Side-chain swaps in an antibody Fv against an Immunity protein 35 domain-containing protein

The target is an Immunity protein 35 domain-containing protein from an unclassified Novosphingobium.

Target sequence: MSSRRAPIPPLMLELSKLIVQIYRRQTMRRAFASFLVEKEREMGEHLSLAKGPDRLSTGWVFYYQSRAYVETSSINEMLVGHGPVIVADDGRVIEGSSMDRDPEEMLKR

Starting Fv, with heavy (H:) and light (L:) chains each numbered sequentially: VH: EVKLLESGGGLVKPGGSLKLSCTASGITLSEGRQSWVRQIPEKRLEWVASISGLGKARYPDSVAGRFTISRDNVRNILYLQMSSLRSEDTALYYCARGNFLDYWGQGTLVTVSS VL: DIVMTQAAFSNPVTLGTSASISCRSTKSLVWMGVINALYWYLQKPGQSPQLLIYQASNRASGVPNRFSSSGSGTDFTLRISRVEAEDVGVYYCAQLLEYPYTFGGGTKLEIK

Here is the predicted structure of the unmutated complex.
């Protein structure tokens, strides 16, 4: 059974692509923000985005640190022992360990 | 200049309690992590407590349930409440600051003996 | 728990010569592939410990450049070139990667 379709004007198609990109970026940022709030509770530290988000093949990678380190660059405020955080395009949030160095390998999990 | 000064050590019988203080100047304790580390004379150092900037406390199993780290942010004083003390708790107790323990006080001696 | 192992004594050294102090951990201390959460402290006679090296390779403020550190993962070495009398004391390594934080037993540096 065929559907009735009208051709989408070229400008409307470009606008719909932009809207999808904006929505995906907002969704990705919210997922990381929720992860960070939970991590702050778990660690008992104020945390901030230190690097990223950076694009991967099918997701985004974020690196976080203590807020004090991000604001002052004081090495004494630097946290260690945690890993990168991935928000995959399918919505999964993947927390890396201290041993994870390759975000693309983390996506294969 | 950072200064950390421990006090409150002394002689106590097994099963007793003692509260150590660490008065800080040159830093604001609520902005970071502090720890208590103890030293058995001329021997090992042992971490015994940490408190995070937001107040999360952590302990090793050897003292968990017996020691409580706390902080008075107004007076800028770090505390270690010790209870159910044992002879193996006899040590020199240091307060130390930061994620790297980059400054240590001079220590206060706790002796647990009958 | 991560166990940190040091020999209790270094070989006695002549003033002005080099010394090495080893430290071993039961688990890799590498964070993010590049940072080792290993720290060196010196306790001089009658004093509290002082930080010498942070993150396995960085000298703390005020530490002379004759102190250096190498190693990665589970094996670490502190080197002191041109040992001076003020270097006498006990050297502790520590891991601050994960709780419980743990220290080595200390290595006493002795002068001949």
């Amino acid at each position: 059974m065929s559907s009735r379709r009208a051709p989408i004007p070229p400008l409307m198609l470009e606008l719909s692509k932009l809207i999808v990109q904006i929505y995906r970026r907002q969704t990705m940022r919210r997922a990381f923000a929720s992860f960070l709030v939970e991590k702050e509770r778990e660690m008992g530290e104020h945390l901030s985005l230190a690097k990223g988000p950076d694009r991967l093949s099918t997701g985004w990678v974020f690196y976080y640190q203590s807020r004090a380190y991000v604001e002052t660059s004081s090495i004494n405020e630097m946290l260690v022992g945690h890993g990168p955080v991935i928000v995959a395009d399918d919505g999964r949030v993947i927390e890396g360990s201290s041993m994870d160095r390759d975000p693309e390998e983390m996506l294969k999990r | 200049e950072v200064k950390l000064l421990e006090s409150g050590g002394g002689l106590v019988k097994p099963g007793g309690s003692l509260k150590l203080s660490c008065t800080a100047s040159g830093i604001t304790l609520s902005e970071g992590r502090q720890s208590w580390v103890r030293q058995i004379p001329e021997k090992r150092l042992e971490w015994v407590a940490s408190i995070s900037g937001l107040g999360k406390a952590r302990y090793p199993d050897s003292v968990a349930g017996r020691f409580t780290i706390s902080r008075d942010n107004v007076r800028n004083i770090l505390y270690l409440q010790m209870s159910s003390l044992r002879s193996e708790d006899t040590a020199l107790y240091y307060c130390a600051r930061g994620n790297f323990l980059d400054y240590w006080g001079q220590g206060t001696l706790v002796t647990v003996s009958s | 728990d991560i166990v940190m192992t040091q020999a209790a004594f270094s070989n006695p050294v002549t003033l002005g010569t080099s010394a090495s102090i080893s430290c071993r951990s039961t688990k890799s201390l590498v964070w993010m592939g590049v940072i080792n959460a290993l720290y060196w402290y010196l306790q001089k006679p009658g004093q509290s410990p002082q930080l010498l090296i942070y993150q396995a390779s960085n000298r703390a403020s005020g530490v002379p450049n004759r102190f250096s550190s190498s190693g990665s993962g589970t094996d670490f070495t502190l080197r002191i070139s041109r040992v001076e009398a003020e270097d006498v004391g006990v050297y502790y390594c520590a891991q601050l990667l994960e709780y419980p934080y743990t220290f080595g037993g200390g290595t006493k540096l002795e002068i001949k």

All structures and changes in binding described here come from prediction, not from measurement.

The first mutant, H:N99Q/L:W31F, is about as likely to bind as the starting design, by the model. The starting design cannot be placed reliably on the target, but this mutant can. In CDR-H3, H:Q99 makes a backbone-to-backbone hydrogen bond with target N76 and rests against N76 and E77. In CDR-L1, L:F31 lies on target V80, G81, H82 and S98. These contacts bring no overall gain, and neither swap is kept.

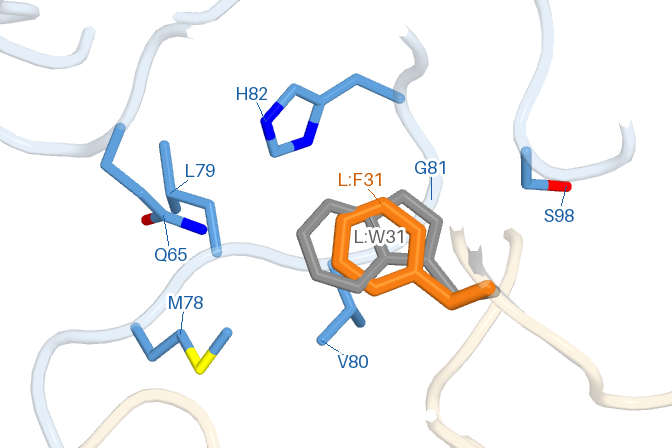
L:W31F near target V80, G81, H82 and S98, with the old side chain gray, the new one orange and target residues blue. Dashes in these pictures mark polar contacts in a single prediction; the text follows the consensus of the predictions, so the two can differ.

L:M32S/L:Y54K is less likely to bind, by the model. It trades a flexible, nonpolar CDR-L1 side chain for a small polar one, and a framework aromatic for a positive charge. Lost nonpolar surface may matter, but there is no dependable pose to check.

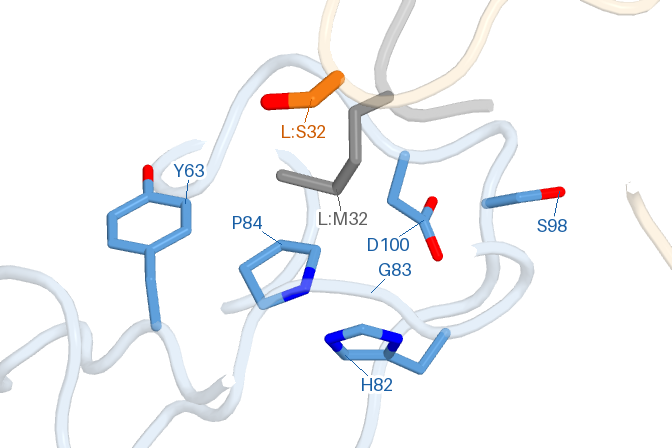
L:M32S beside target G83, P84 and S98.

With H:N99G/L:W31Y, the predicted chance of binding falls. Glycine can loosen CDR-H3, and tyrosine gives CDR-L1 a smaller, more polar ring. The placement is too uncertain to show whether either effect is responsible.

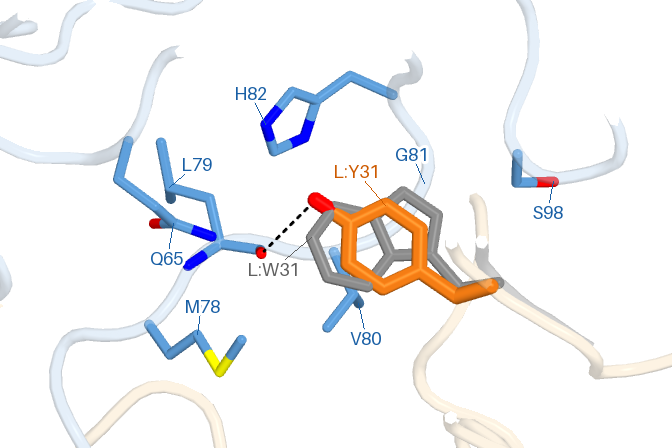
L:W31Y among target M78, V80, H82 and S98.

The model rates L:Y54D/L:L97F less likely to bind than the start. An acid replaces the framework ring while CDR-L3 gains a bulkier hydrophobe, and no trustworthy contacts explain the loss.

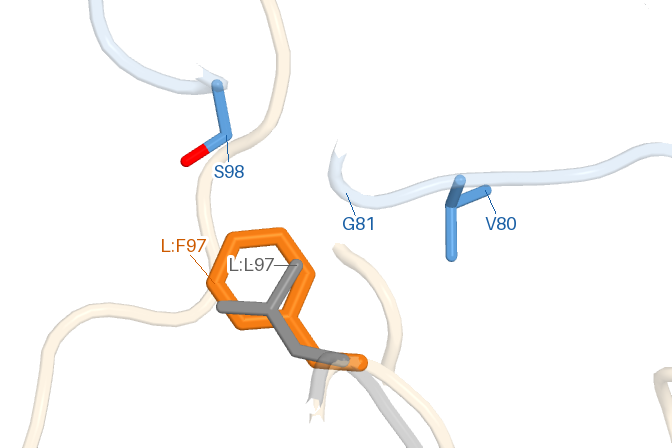
L:L97F with target V80, G81 and S98.

H:G53S/L:G33Y leaves the predicted likelihood of binding about level. Glycines in CDR-H2 and CDR-L1 gain side chains, which usually restricts a loop, yet the Fv still has no settled position. The starting design stays the best design so far.

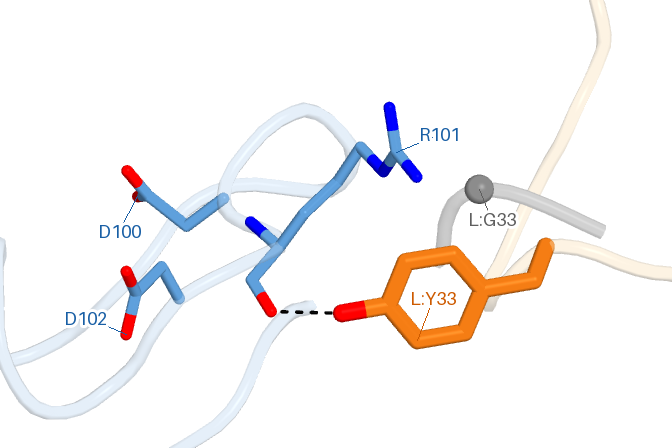
L:G33Y near target D100, R101 and D102.

H:L54N/H:R58K comes out less likely to bind in the model. Within CDR-H2, a hydrophobe becomes a polar amide, and arginine becomes lysine, which keeps the charge but has less capacity for hydrogen bonding. What either touches is unresolved.

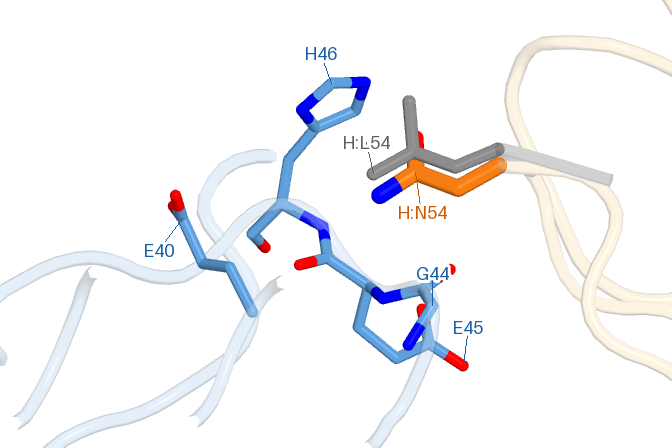
H:L54N beside target G44, E45 and H46.

For H:L54F/L:L97M, binding is predicted to be less likely. These CDR-H2 and CDR-L3 positions stay nonpolar but change shape, so hydrophobic character alone seems insufficient for at least one of them. No reliable structure tests that inference.

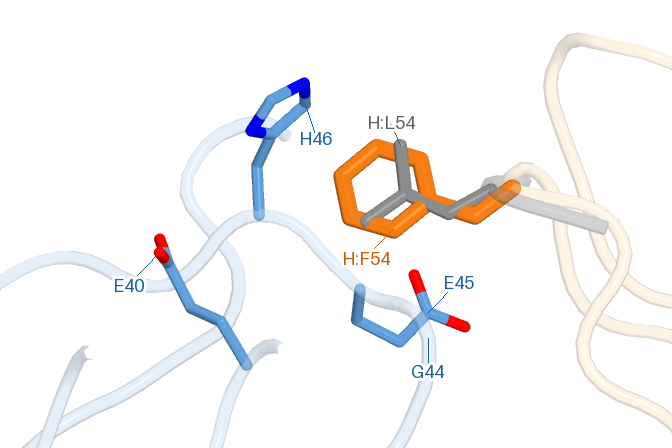
H:L54F with target E40, G44, E45 and H46.

L:Y54K/L:L97G lowers the modelled chance of binding. The framework takes on a charge and CDR-L3 loses a side chain, but the complex is again too poorly defined to reveal a cause.

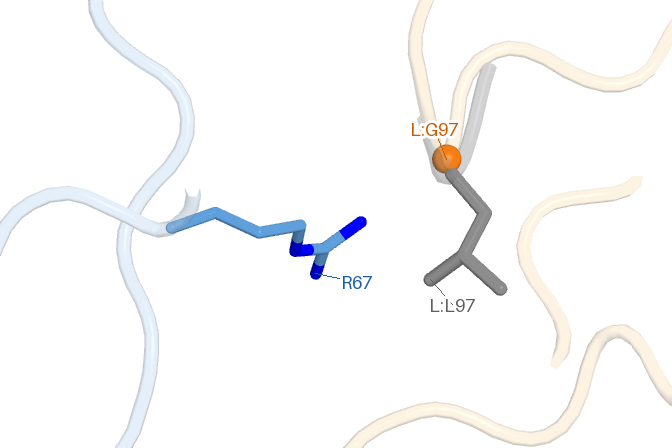
L:L97G near target R67, with the old binder laid onto the new pose.

H:S52W/L:S28D is less likely to bind than the start, by the model. Small serines give way to a large ring in CDR-H2 and an acid in CDR-L1, with no credible contacts to interpret. No swap has yet been carried forward.

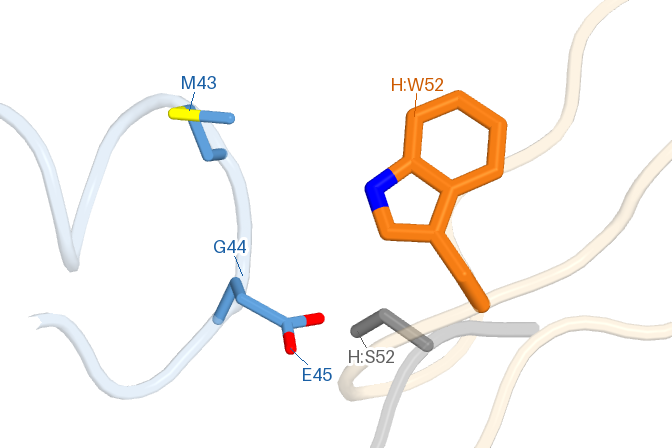
H:S52W beside target M43, G44 and E45.

L:V30F/L:Y54T is far more likely to bind, by the model, and becomes the best design so far. The Fv now has a well-defined pose. L:F30 in CDR-L1 grazes target S98, M99 and R101, while framework L:T54 just reaches target I75. Such light contacts hardly explain so large a gain. The swaps may instead help other residues settle, since L:W31, L:M32 and H:L54 all now pack against the target and hydrogen-bond to its backbone. Neither swap can be credited alone, and both are carried forward.

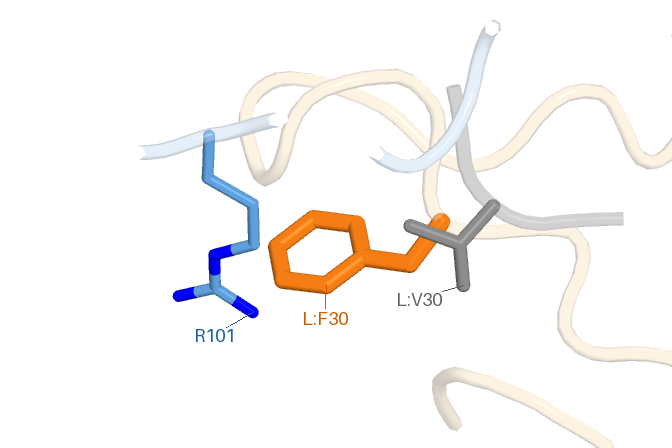
L:V30F next to target R101.

On this new background, L:M32I/L:G33Q is predicted to be far less likely to bind. L:M32 lies against target G83 and P84 and shares a backbone hydrogen bond with S98. Isoleucine keeps the bond but leans on S98 instead of G83 and P84. L:Q33 presses on target R101, which glycine only brushed, and nearby L:W31 loses its contact with target M78. A branched side chain may lack methionine's reach, or replacing glycine may distort CDR-L1. Both swaps are dropped.

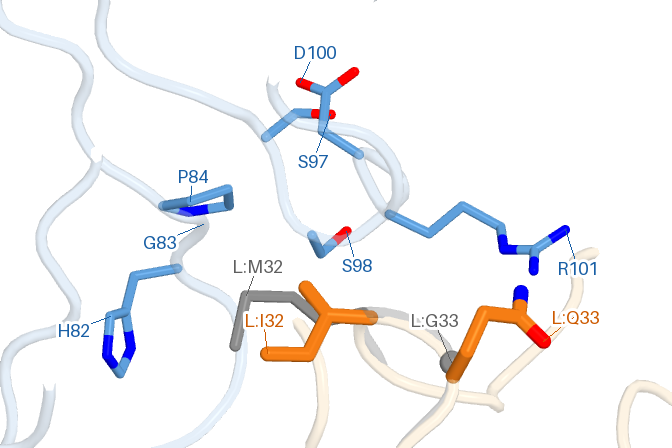
L:M32I/L:G33Q with target G83, P84, S98 and R101.

H:L54Y/H:G55D sharply reduces the modelled likelihood of binding. Before the swaps, H:L54 nestles against target G44, E45 and H46, its backbone hydrogen-bonded to that of G44, while H:G55 skims G44. Afterwards the Fv has no reliable placement. Tyrosine may fit poorly in this close approach, or aspartate may crowd it and bring negative charge toward target E45. The pair is discarded.

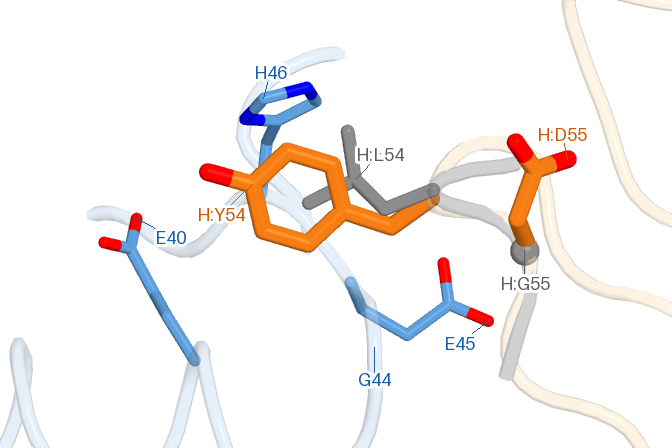
H:L54Y/H:G55D beside target G44, E45 and H46.

The model finds H:G53D/L:F30R far less likely to bind than the best design so far. H:G53 lightly touches target G44 and E45, and aspartate there puts an acid close to E45. Likewise, arginine in place of L:F30 puts a positive charge close to target R101. Repulsion at either site or both is a plausible cause. A new hydrogen bond from H:R58 to the backbone of target M43 and new packing of L:I35 on target M78 do not compensate, so the mutant is set aside.

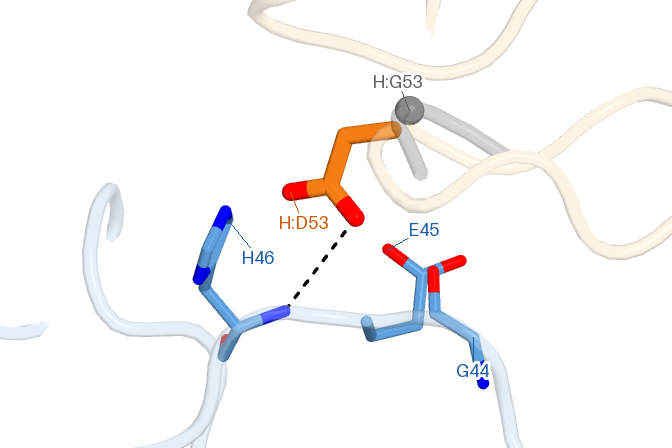
H:G53D near target G44, E45 and H46.

With L:F30T/L:W31F, binding becomes less likely, by the model. L:T30 still grazes target S98 and M99 but no longer reaches R101. L:W31 spans target M78, V80, G81, H82 and S98 and hydrogen-bonds to the H82 backbone. Phenylalanine, smaller and lacking the ring NH, loses both M78 and that bond. Fresh packing by L:S28, L:I35 and L:L97, on target M99, M78 and G81 respectively, does not rescue the mutant. Tryptophan looks valuable here, although the accompanying swap prevents a clean verdict. Neither swap is kept.

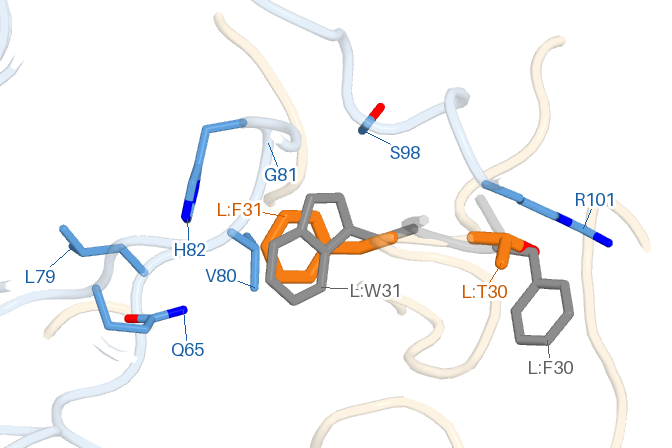
L:F30T/L:W31F among target V80, G81, H82, S98 and R101.

H:G53S/H:D102S raises the predicted chance of binding and is the new best design so far. H:S53 hydrogen-bonds to target E45, which glycine only skimmed, and its neighbor H:S52 now packs against E45 too. A neutral hydroxyl plausibly suits this acid better than aspartate does. In CDR-H3, H:S102 touches target N76 as faintly as H:D102 did, though removing a charge could also contribute. H:G53S brought no gain earlier alongside L:G33Y, so any benefit may depend on the surrounding sequence.

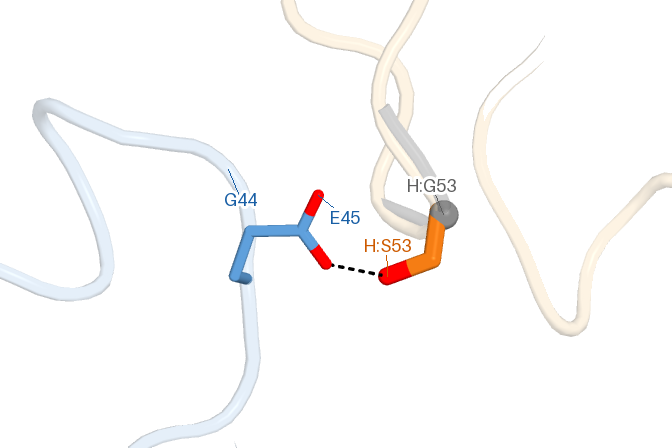
H:G53S with target G44 and E45.

Added to that design, H:F100L/L:T54Y is more likely to bind, by the model, and both swaps are kept. In CDR-H3, H:F100 rests on target M78 and V80, whereas leucine sits against I75. The restored framework tyrosine also packs against I75, which threonine scarcely reached. Hydrogen bonds appear from H:N99 to the backbone of target N76 and from H:S102 to N76. Together the swaps may cover the nonpolar I75 better and let CDR-H3 settle. Evidently L:T54 is not required in this background, despite its presence in the earlier large gain.

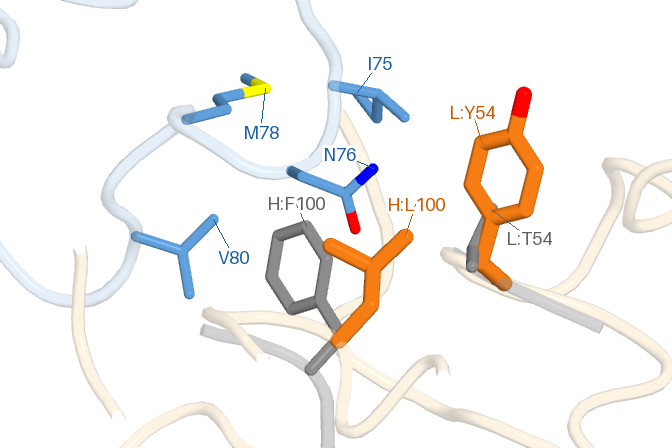
H:F100L/L:T54Y near target I75, N76, M78 and V80.

H:S53N/H:K56L is about as likely to bind as the best design so far, by the model. Asparagine gives up serine's hydrogen bond to target E45 and only brushes G44, E45 and H46, while H:S52 loses its packing on E45. Leucine keeps lysine's contact with target M43 and extends it to G44. Losses and gains within CDR-H2 may roughly cancel, and the swaps are not adopted.

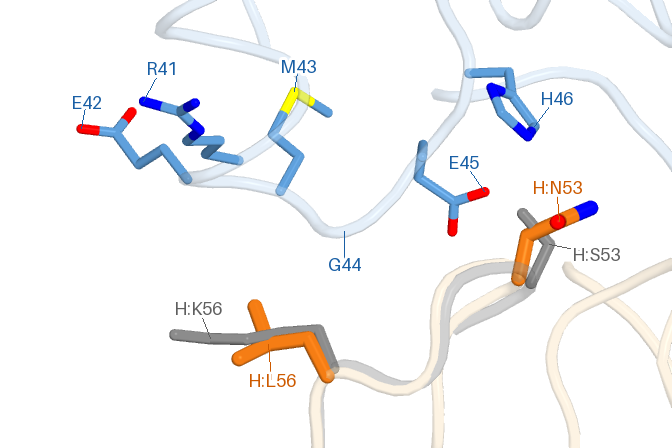
H:S53N/H:K56L beside target M43, G44, E45 and H46.

The best design overall carries H:G53S/H:F100L/H:D102S/L:V30F, with L:Y54 back as it began. By the model, it is far more likely to bind than the start, and its interface is confidently predicted.

Final sequence: VH: EVKLLESGGGLVKPGGSLKLSCTASGITLSEGRQSWVRQIPEKRLEWVASISSLGKARYPDSVAGRFTISRDNVRNILYLQMSSLRSEDTALYYCARGNLLSYWGQGTLVTVSS VL: DIVMTQAAFSNPVTLGTSASISCRSTKSLFWMGVINALYWYLQKPGQSPQLLIYQASNRASGVPNRFSSSGSGTDFTLRISRVEAEDVGVYYCAQLLEYPYTFGGGTKLEIK

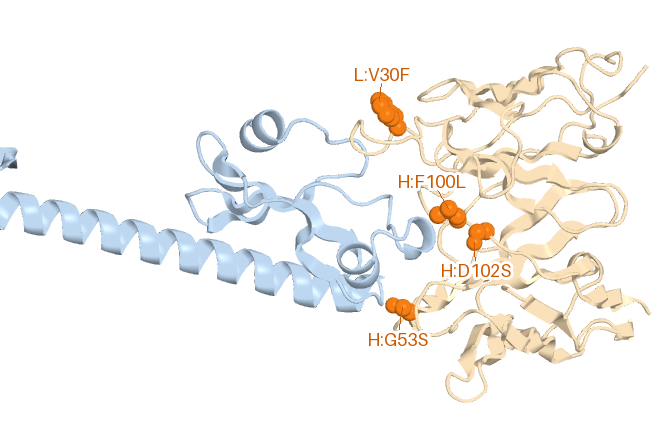
The whole final complex, with the target pale blue, the binder pale orange and side chains that differ from the start as orange spheres.

The predictions favor a binder that engages three parts of this target. Along target E42 to H46, they favor small hydroxyl side chains at H:S52 and H:S53, which hydrogen-bond to the G44 backbone and to E45, beside the close-fitting H:L54. H:K56 rests on target M43, and H:R58 bonds to the backbone of target E42. Around target I75 to M78, they favor nonpolar cover for I75 from H:L100 and L:Y54, with neutral polar groups at H:N99 and H:S102 supplying hydrogen bonds.

Across target M78 to P84 and S98 to R101, the predictions favor large hydrophobic CDR-L1 residues. L:F30 lies on R101, L:W31 combines broad packing with a bond to the H82 backbone, L:M32 reaches G83 and P84 while pairing with the S98 backbone, and L:I35 covers V80.

They disfavor an acid near target E45, a positive charge near target R101, smaller residues at L:F30 and L:W31, and the tested replacements of the L:M32 and L:G33 or H:L54 and H:G55 pairs. Because every mutant combines two swaps, each single-position preference remains an inference.